# Shaping a minibinder against a cyanobacterial DOMON-like protein

A lone arginine stands out at this site, its long, charged side chain belonging to a strand made largely of hydrophobic residues. The target is a DOMON-like domain-containing protein from Cyanophyceae, and the design is a 65-residue minibinder.

Target sequence: MRSHTFSLQPFKPVNIDLQITGEVARENHILTVHYILKGDLNKIELPPTEKNPNRKDGLWETTCFEFFLGRHYSSHYWEFNLSPGGDWNVYRFEDYRKTMELENSVHSLPFNVLRDSNALFLGLELDLHELDTTVNENFDISITTVIKQKDGDISYWAVEHCGKEADFHLRDSFLFYV

Starting binder: DEEVREKLEELAEEHGLTLVHENEDYYEFEFDSGDDDIDLLEIFREFWEVFRELRRERRRERERQ

In silico complex, binder last:
């Protein structure tokens, strides 16, 4: 089993007291990711609980938890989007921002949310076999989050920012080997 | 399956949590931390472990097919 704890940093300083931490871990074909968001969540635009959560495009336009999964010896990667309200999506890419397509092999993406006014937990478990992968294949992972404040400000959070602008797709930022 | 779900409900009641929304792929709980020195990380860890148990049960059921 390989496991990494993380603490995310915003690309530019933010004017709110907010902390985003968690863990990504792999055991065999099972990947787990959890996020803990701490701060005054009343200042954050959190999508409301969806009655019928489903796959949706454009989730990054507001507060959205994300992770990127790259095949270790390939430029191929996936982007996972998790809305605090329950909506989700998975995209696949052949190379840096190229050939973005829906990953139709994923039919559901279950996760849990636990929240109050000061903290939010989000936890996900993924069976890597759903991505037509093998148990012997290794991956590089990046953990990120988009935070939209109620005043309209948007900040981009990652373990490491590798570009002159916020850009989660830069492969050099996929730091967690699993 | 039903036993694991009952464990989740019992844990929620123990910590004073209220189920806000549930379906097969998504669980959300809300709690009132106003009165107590509640250790949110410990509560998250307990729920996470129960959630992982529920997911293992679903995997076992799929493998029987």
């Amino acid at each position: 089993m390989r496991s990494h704890t993380f603490s995310l940093q915003p690309f530019k300083p933010v004017n709110i007291d907010l902390q985003i931490t968690g863990e990504v871990a792999r055991e065999n074909h099972i990947l787990t990711v959890h996020y803990i968001l701490k701060g005054d969540l009343n200042k954050i635009e959190l999508p409301p609980t969806e009655k019928n959560p489903n796959r949706k495009d454009g989730l990054w336009e507001t507060t959205c938890f994300e992770f990127f999964l790259g095949r270790h010896y390939s430029s191929h990667y996936w982007e996972f989007n998790l809305s605090p309200g329950g909506d989700w999506n998975v995209y696949r890419f052949e190379d840096y921002r190229k050939t973005m397509e829906l990953e139709n092999s994923v039919h559901s993406l279950p996760f849990n949310v636990l929240r109050d006014s000061n903290a939010l937990f989000l936890g996900l478990e993924l069976d890597l076999h759903e991505l037509d992968t093998t148990v012997n294949e290794n991956f590089d992972i990046s953990i990120t989050t988009v935070i939209k404040q109620k005043d309209g400000d948007i900040s981009y959070w990652a373990v490491e920012h590798c570009g002159k602008e916020a850009d989660f797709h830069l492969r050099d930022s996929f730091l967690f080997y699993v | 399956d039903e036993e694991v779900r009952e464990k989740l409900e019992e844990l929620a009641e123990e910590h004073g949590l209220t189920l806000v929304h549930e379906n097969e792929d998504y669980y959300e709980f809300e709690f009132d931390s106003g009165d107590d020195d509640i250790d949110l990380l410990e509560i998250f860890r307990e729920f996470w472990e129960v959630f992982r148990e529920l997911r293992r049960e679903r995997r076992r059921e799929r493998e029987r097919q």

All structures and effects on binding here are computed, and none has been tested by experiment. Each trial modifies the running best, initially the starting binder, which has no reliable pose on the target. Target residues are always labelled as such; the rest are the binder's.

## Trial 1: E14→R and D25→N

Placed in the running best, E14→R and D25→N leave predicted binding about where it was. The charge reversal in the first helix gives R14 no lasting contact. In a loop, N25 rests against target P110 and forms a backbone hydrogen bond with target F111, but these contacts bring no clear gain, and neither substitution is kept.

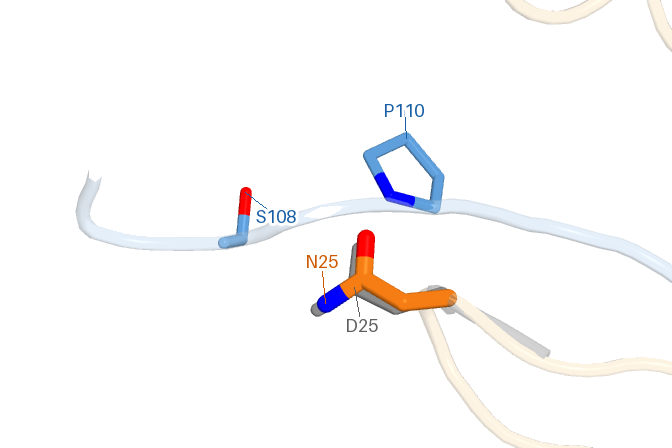
D25→N beside target S108 and P110, with the old side chain gray, the new one orange and target residues blue. In every panel, a dashed line is a polar contact in that particular model; the text follows the consensus of the predictions, so the two can differ.

## Trial 2: Y26→F and I43→V

With Y26→F and I43→V in place, the binder is predicted to roughly match the running best. One substitution removes a hydroxyl from the second strand, and the other a methyl group from the second helix. There is still no dependable pose to interpret, and the starting binder stays.

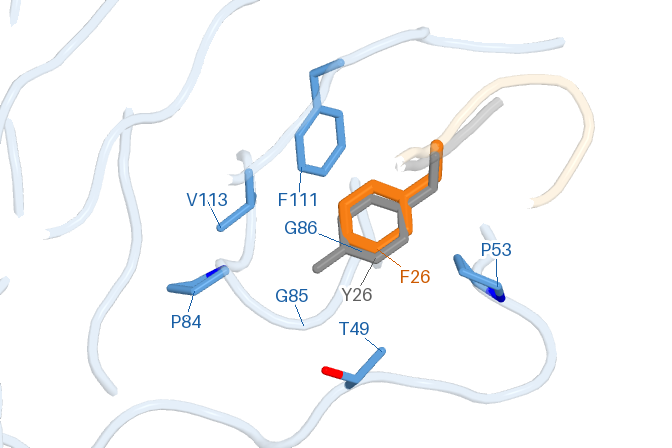
Y26→F among target residues including P53, G85, G86, F111 and V113.

## Trial 3: Y26→F and E28→V

Applied to the running best, Y26→F and E28→V favor binding in the model. A defined pose emerges, with F26 nestled among target P53, G85, G86, F111 and V113, and its strand neighbor V28 against target T49.

This largely nonpolar hollow plausibly suits a ring with no hydroxyl to bury, while valine favors strand geometry and removes a charge. Y26→F brought no gain alongside I43→V, so V28 may matter, though neither substitution is tested alone. Both are carried forward.

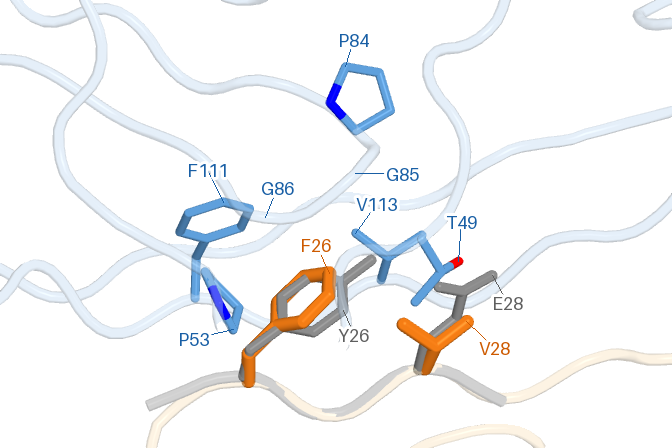
Y26→F and E28→V near target T49, P53, G85, G86, F111 and V113.

## Trial 4: V20→K and F47→Q

Predicted binding after V20→K and F47→Q is weaker. In the running best, V20 in the first strand has no stable target contact, whereas F47 in the second helix lies against target L114 and F121. The variant can no longer be placed reliably. A polar amide probably suits that greasy patch poorly, although the lysine may contribute. Both are dropped.

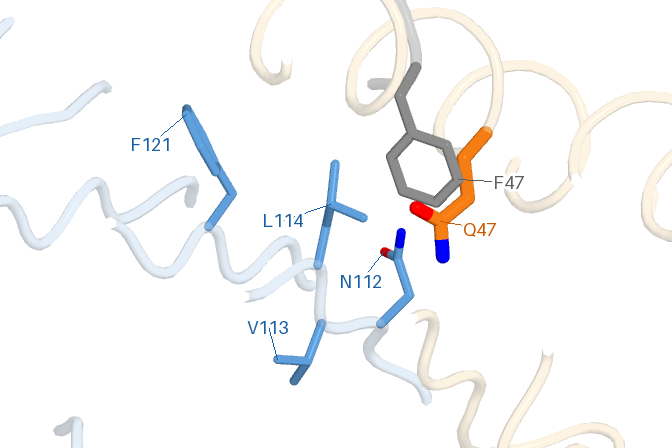
F47→Q with target N112, V113, L114 and F121.

## Trial 5: D25→N and F47→Q

With D25→N and F47→Q, modeled binding suffers. Beforehand, D25 touches target P110 and bonds through its backbone to target F111, while F47 covers target L114 and F121. Afterward the pose is again uncertain. F47→Q is shared with the previous trial, making it the likelier cause. The running best stands.

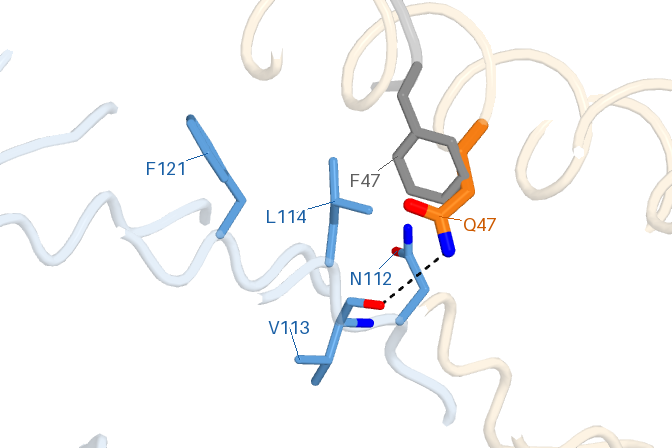
F47→Q beside target N112, V113, L114 and F121.

## Trial 6: F26→S and F31→H

For F26→S and F31→H, the prediction is reduced binding. F26 had occupied the hollow around target P53 and F111, and the loop residue F31 had made a backbone hydrogen bond with target R115. No trustworthy pose remains. Serine seems too small and polar to replace the ring, but its effect cannot be separated from the histidine's. Neither is kept.

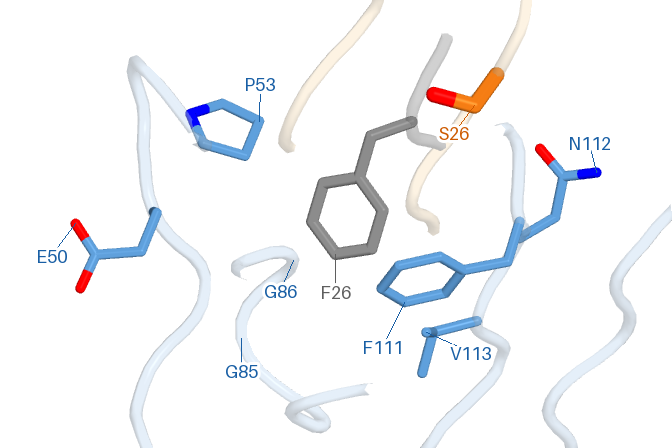
F26→S among target residues including P53, G85, G86, F111 and V113.

## Trial 7: N23→D and Y27→L

Introducing N23→D and Y27→L shifts predicted binding favorably, and by a large margin. In the second strand, L27 keeps the tyrosine's contact with target N112 and its backbone hydrogen bond with target V113, and adds another with target F111. Position 23 stays peripheral: asparagine grazed target K51 and P53, and aspartate grazes only the proline.

The whole pose moves. F31 now leans on target R115, the S33 backbone bonds to target D116, and L40 reaches target F121. Meanwhile L41 leaves target I36, and F44 leaves target L114 and A119. The smaller leucine may let the binder and target strands pair more fully, though D23 could also contribute. Both enter the running best.

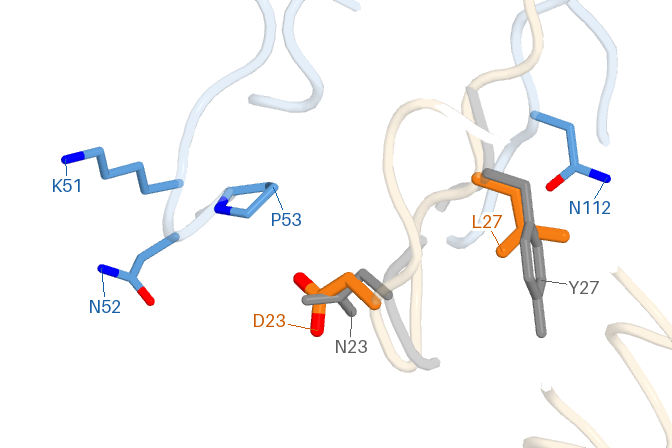
Y27→L and N23→D with target K51, N52, P53 and N112.

## Trial 8: F51→Y and R55→N

Carrying F51→Y and R55→N, the binder is expected to underperform the running best. On the second helix, F51 had touched target P110 and N112, while R55 had met that proline and hydrogen-bonded to target S108. Now Y51 lies against target N112 and E125, and N55 hydrogen-bonds to that glutamate.

The pose shifts, bringing some new contacts, such as H21 with target P53. However, F31 parts from target L114 and R115, and S33 loses its bond to target D116. Releasing the proline may unsettle the wider interface. The pair is discarded.

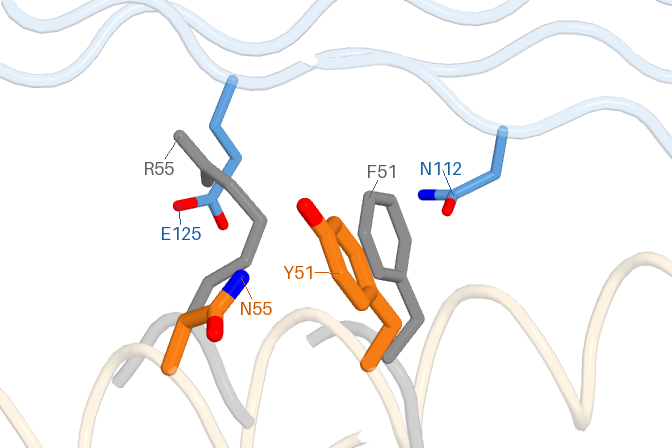
F51→Y and R55→N near target N112 and E125, with the old binder laid onto the new pose.

## Trial 9: D25→N and F29→L

Made together, D25→N and F29→L are predicted to favor binding. Like the aspartate, N25 touches target P110 and pairs with the backbone of target F111. Like the phenylalanine, L29 in the second strand meets target L114 and forms backbone hydrogen bonds with target V113 and R115.

These unchanged contacts do not explain the gain. Leucine may fit more comfortably, but neither substitution is isolated. Both are carried forward.

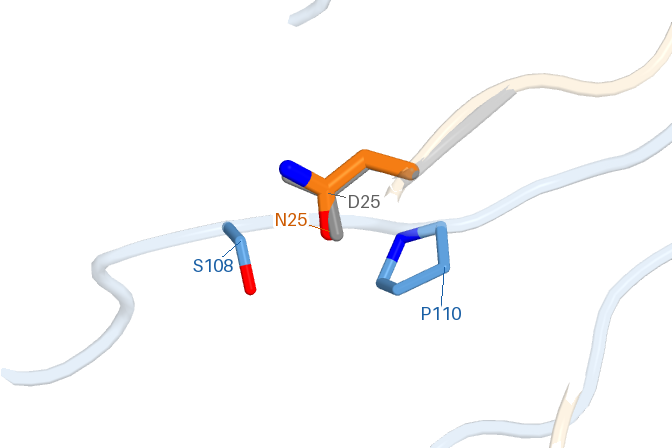
D25→N next to target S108 and P110.

## Trial 10: D36→P and R59→A

Computed binding after D36→P and R59→A is about the same. Neither loop position 36 nor position 59 in the second helix holds on to the target, before or after. That may be why stiffening the loop and trimming the arginine matter so little. The running best is unchanged.

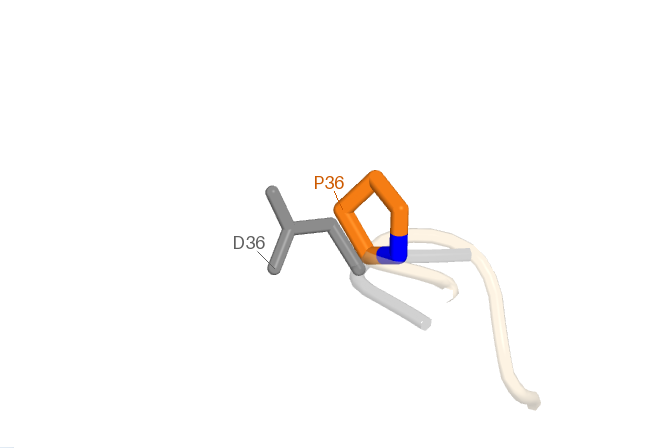
D36→P, with no target residue near enough to draw.

## Trial 11: I43→V and F47→Q

With I43→V and F47→Q, predicted binding suffers badly. V43 retains the isoleucine's contact with target L114. F47 by now only brushes target N112, whereas Q47 sits against it and hydrogen-bonds to the backbone of target V113.

Elsewhere, L29 and F31 lose target L114 and N25 loses target P110, although L17, V20 and H21 gain contacts. Every variant containing F47→Q fares worse, suggesting that the ring supports hydrophobic packing which a new hydrogen bond cannot replace. Both substitutions are dropped.

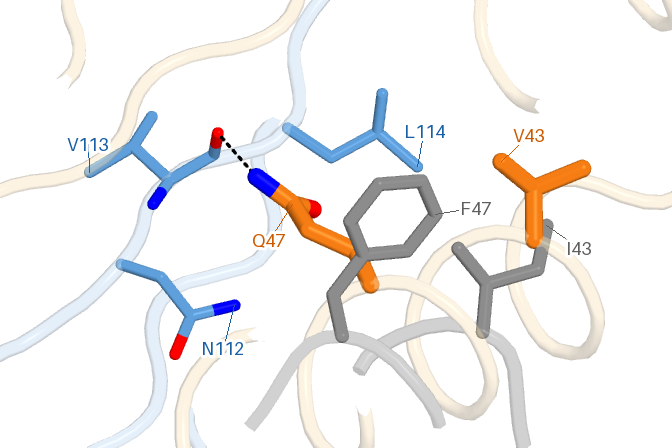
F47→Q and I43→V with target N112, V113 and L114.

## Trial 12: V20→K and L40→P

The predicted call on V20→K and L40→P is reduced binding. K20 gives up the valine's glancing contact with target R115. L40 had spanned target L114 and F121, but P40 reaches only the latter. L41 and F44 also lose target F121, while F31 picks it up and L17 gains target L114. Proline is shorter and lacks a backbone NH, so it may disturb how the second helix sits. Neither substitution is retained.

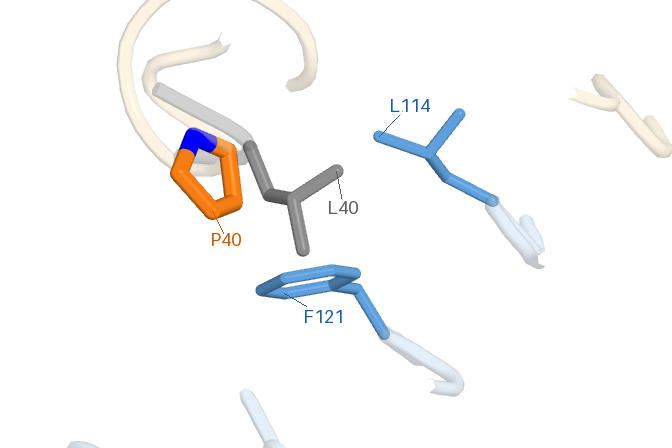
L40→P beside target L114 and F121.

## Trial 13: L29→A and W48→K

Placed in the running best, L29→A and W48→K shift modeled binding sharply for the worse. A29 preserves the backbone hydrogen bonds but no longer reaches target L114. From the second helix, W48 had spread across target P110, F111, N112, L124 and E125, hydrogen-bonding to the last. K48 merely touches that glutamate. N25 and F51 also lose target P110, and F51 loses target N112.

A complementary charge appears a poor exchange for the broad indole, though the shortened side chain at 29 may share the blame. The pair is dropped.

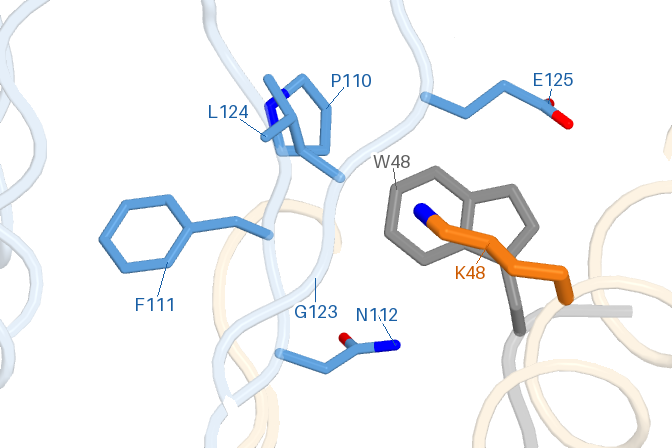
W48→K with target P110, F111, N112, G123, L124 and E125.

## Trial 14: D23→Q and F31→G

With D23→Q and F31→G in place, the binder falls far below the running best in predicted binding. Q23 skims target K51 as well as the target P53 that aspartate grazed. F31 had covered target L114, R115 and D116, and glycine keeps only the backbone hydrogen bond to the arginine.

Amid other rearrangements, L27 loses target N112 and L40 loses target L114. Removing the ring and loosening the loop is a plausible cause, but Q23 may also matter. Neither is kept.

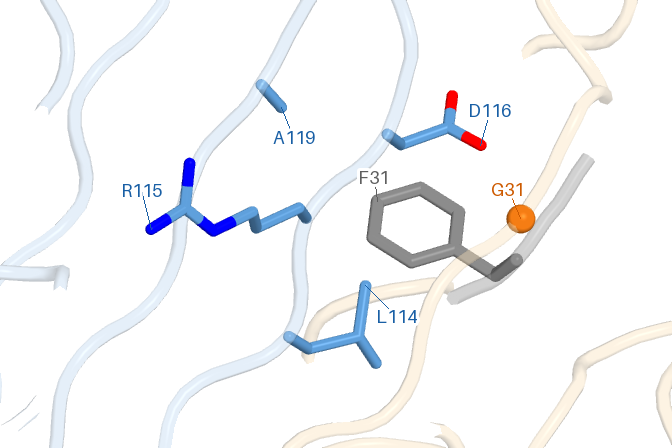
F31→G beside target L114, R115, D116 and A119.

## Trial 15: D23→N and F31→L

Applied to the running best, D23→N and F31→L strongly disfavor binding in the model. The restored N23 only brushes target K51 and P53. L31 keeps the backbone bond to target R115 and touches target D116, but lacks the ring's packing against target L114 and R115. V28 also loses target V113.

Hydrophobicity alone may be insufficient at 31, or the charge at 23 may matter more than its sparse contacts suggest. The running best stays.

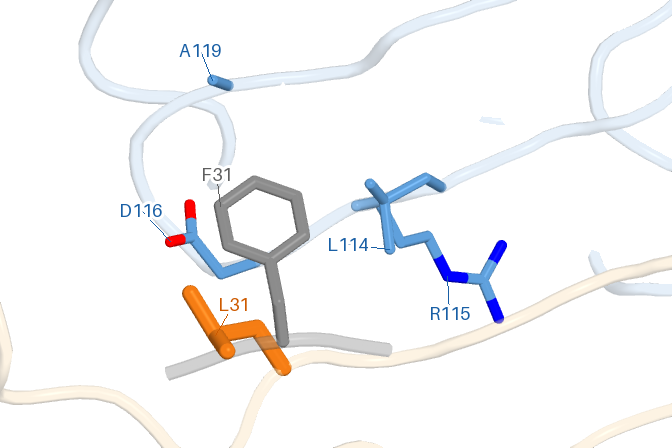
F31→L with target L114, R115, D116 and A119.

## Trial 16: E30→D and F31→A

Predicted binding after E30→D and F31→A is weaker. In the second strand, D30 preserves the glutamate's salt bridge with target R115. A31 keeps the backbone bond to that arginine and the contact with target D116, but the ring's other packing is gone. Among wider changes, V28 loses target V113 and L29 loses target L114.

The missing ring is again the likely cause. This setback is smaller than the two that also replaced D23, hinting that the aspartate helps. Neither substitution is adopted.

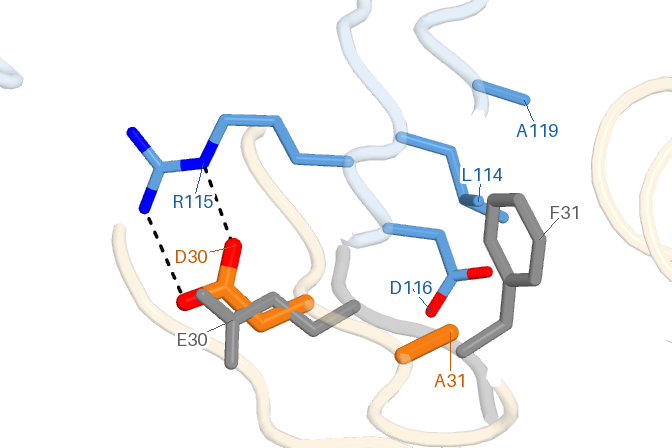
F31→A and E30→D near target L114, R115, D116 and A119.

## The resulting binder and what the target wants

The best design is the one from trial 9, carrying N23→D, D25→N, Y26→F, Y27→L, E28→V and F29→L. Its interface is modeled with confidence, and it is predicted to bind far better than the starting binder.

Final binder: DEEVREKLEELAEEHGLTLVHEDENFLVLEFDSGDDDIDLLEIFREFWEVFRELRRERRRERERQ

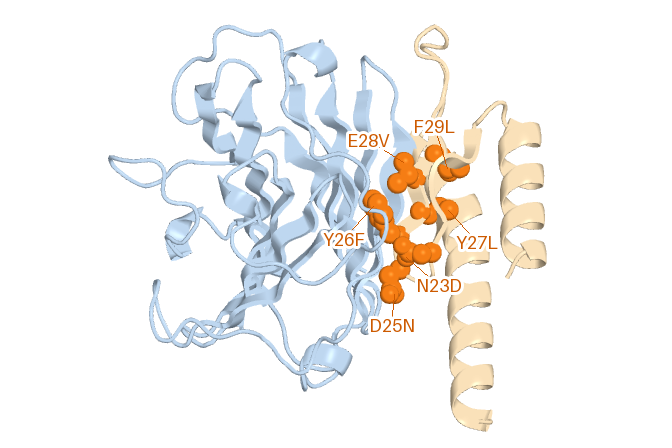
The whole final complex, with the target pale blue, the binder pale orange and side chains that differ from the start as orange spheres.

The predictions favor a binder whose backbone pairs with target F111, V113 and R115, here through positions 25, 27, 29 and 31. Along that stretch they favor phenylalanine at 26 for the hollow beside target P53, aliphatic side chains at 27 to 29, and phenylalanine at 31 across target L114, R115 and D116. An acidic residue at 30 complements the arginine. D23 and N25 accompany gains, although their own contributions are unresolved.

On the second helix, the predictions favor a hydrophobic face, with L40, L41, I43 and F44 over the patch around target L114 and F121, and F47 probably supporting them. W48 combines broad packing with a hydrogen bond to target E125, R52 forms a salt bridge with the same glutamate, and F51 and R55 cover target P110.

Because the substitutions come in pairs, these individual preferences are inferences. With that caveat, the predictions argue against polar replacements at 26, 47 and 48, smaller side chains at 31, proline at 40, and changes at 51 and 55 that give up target P110.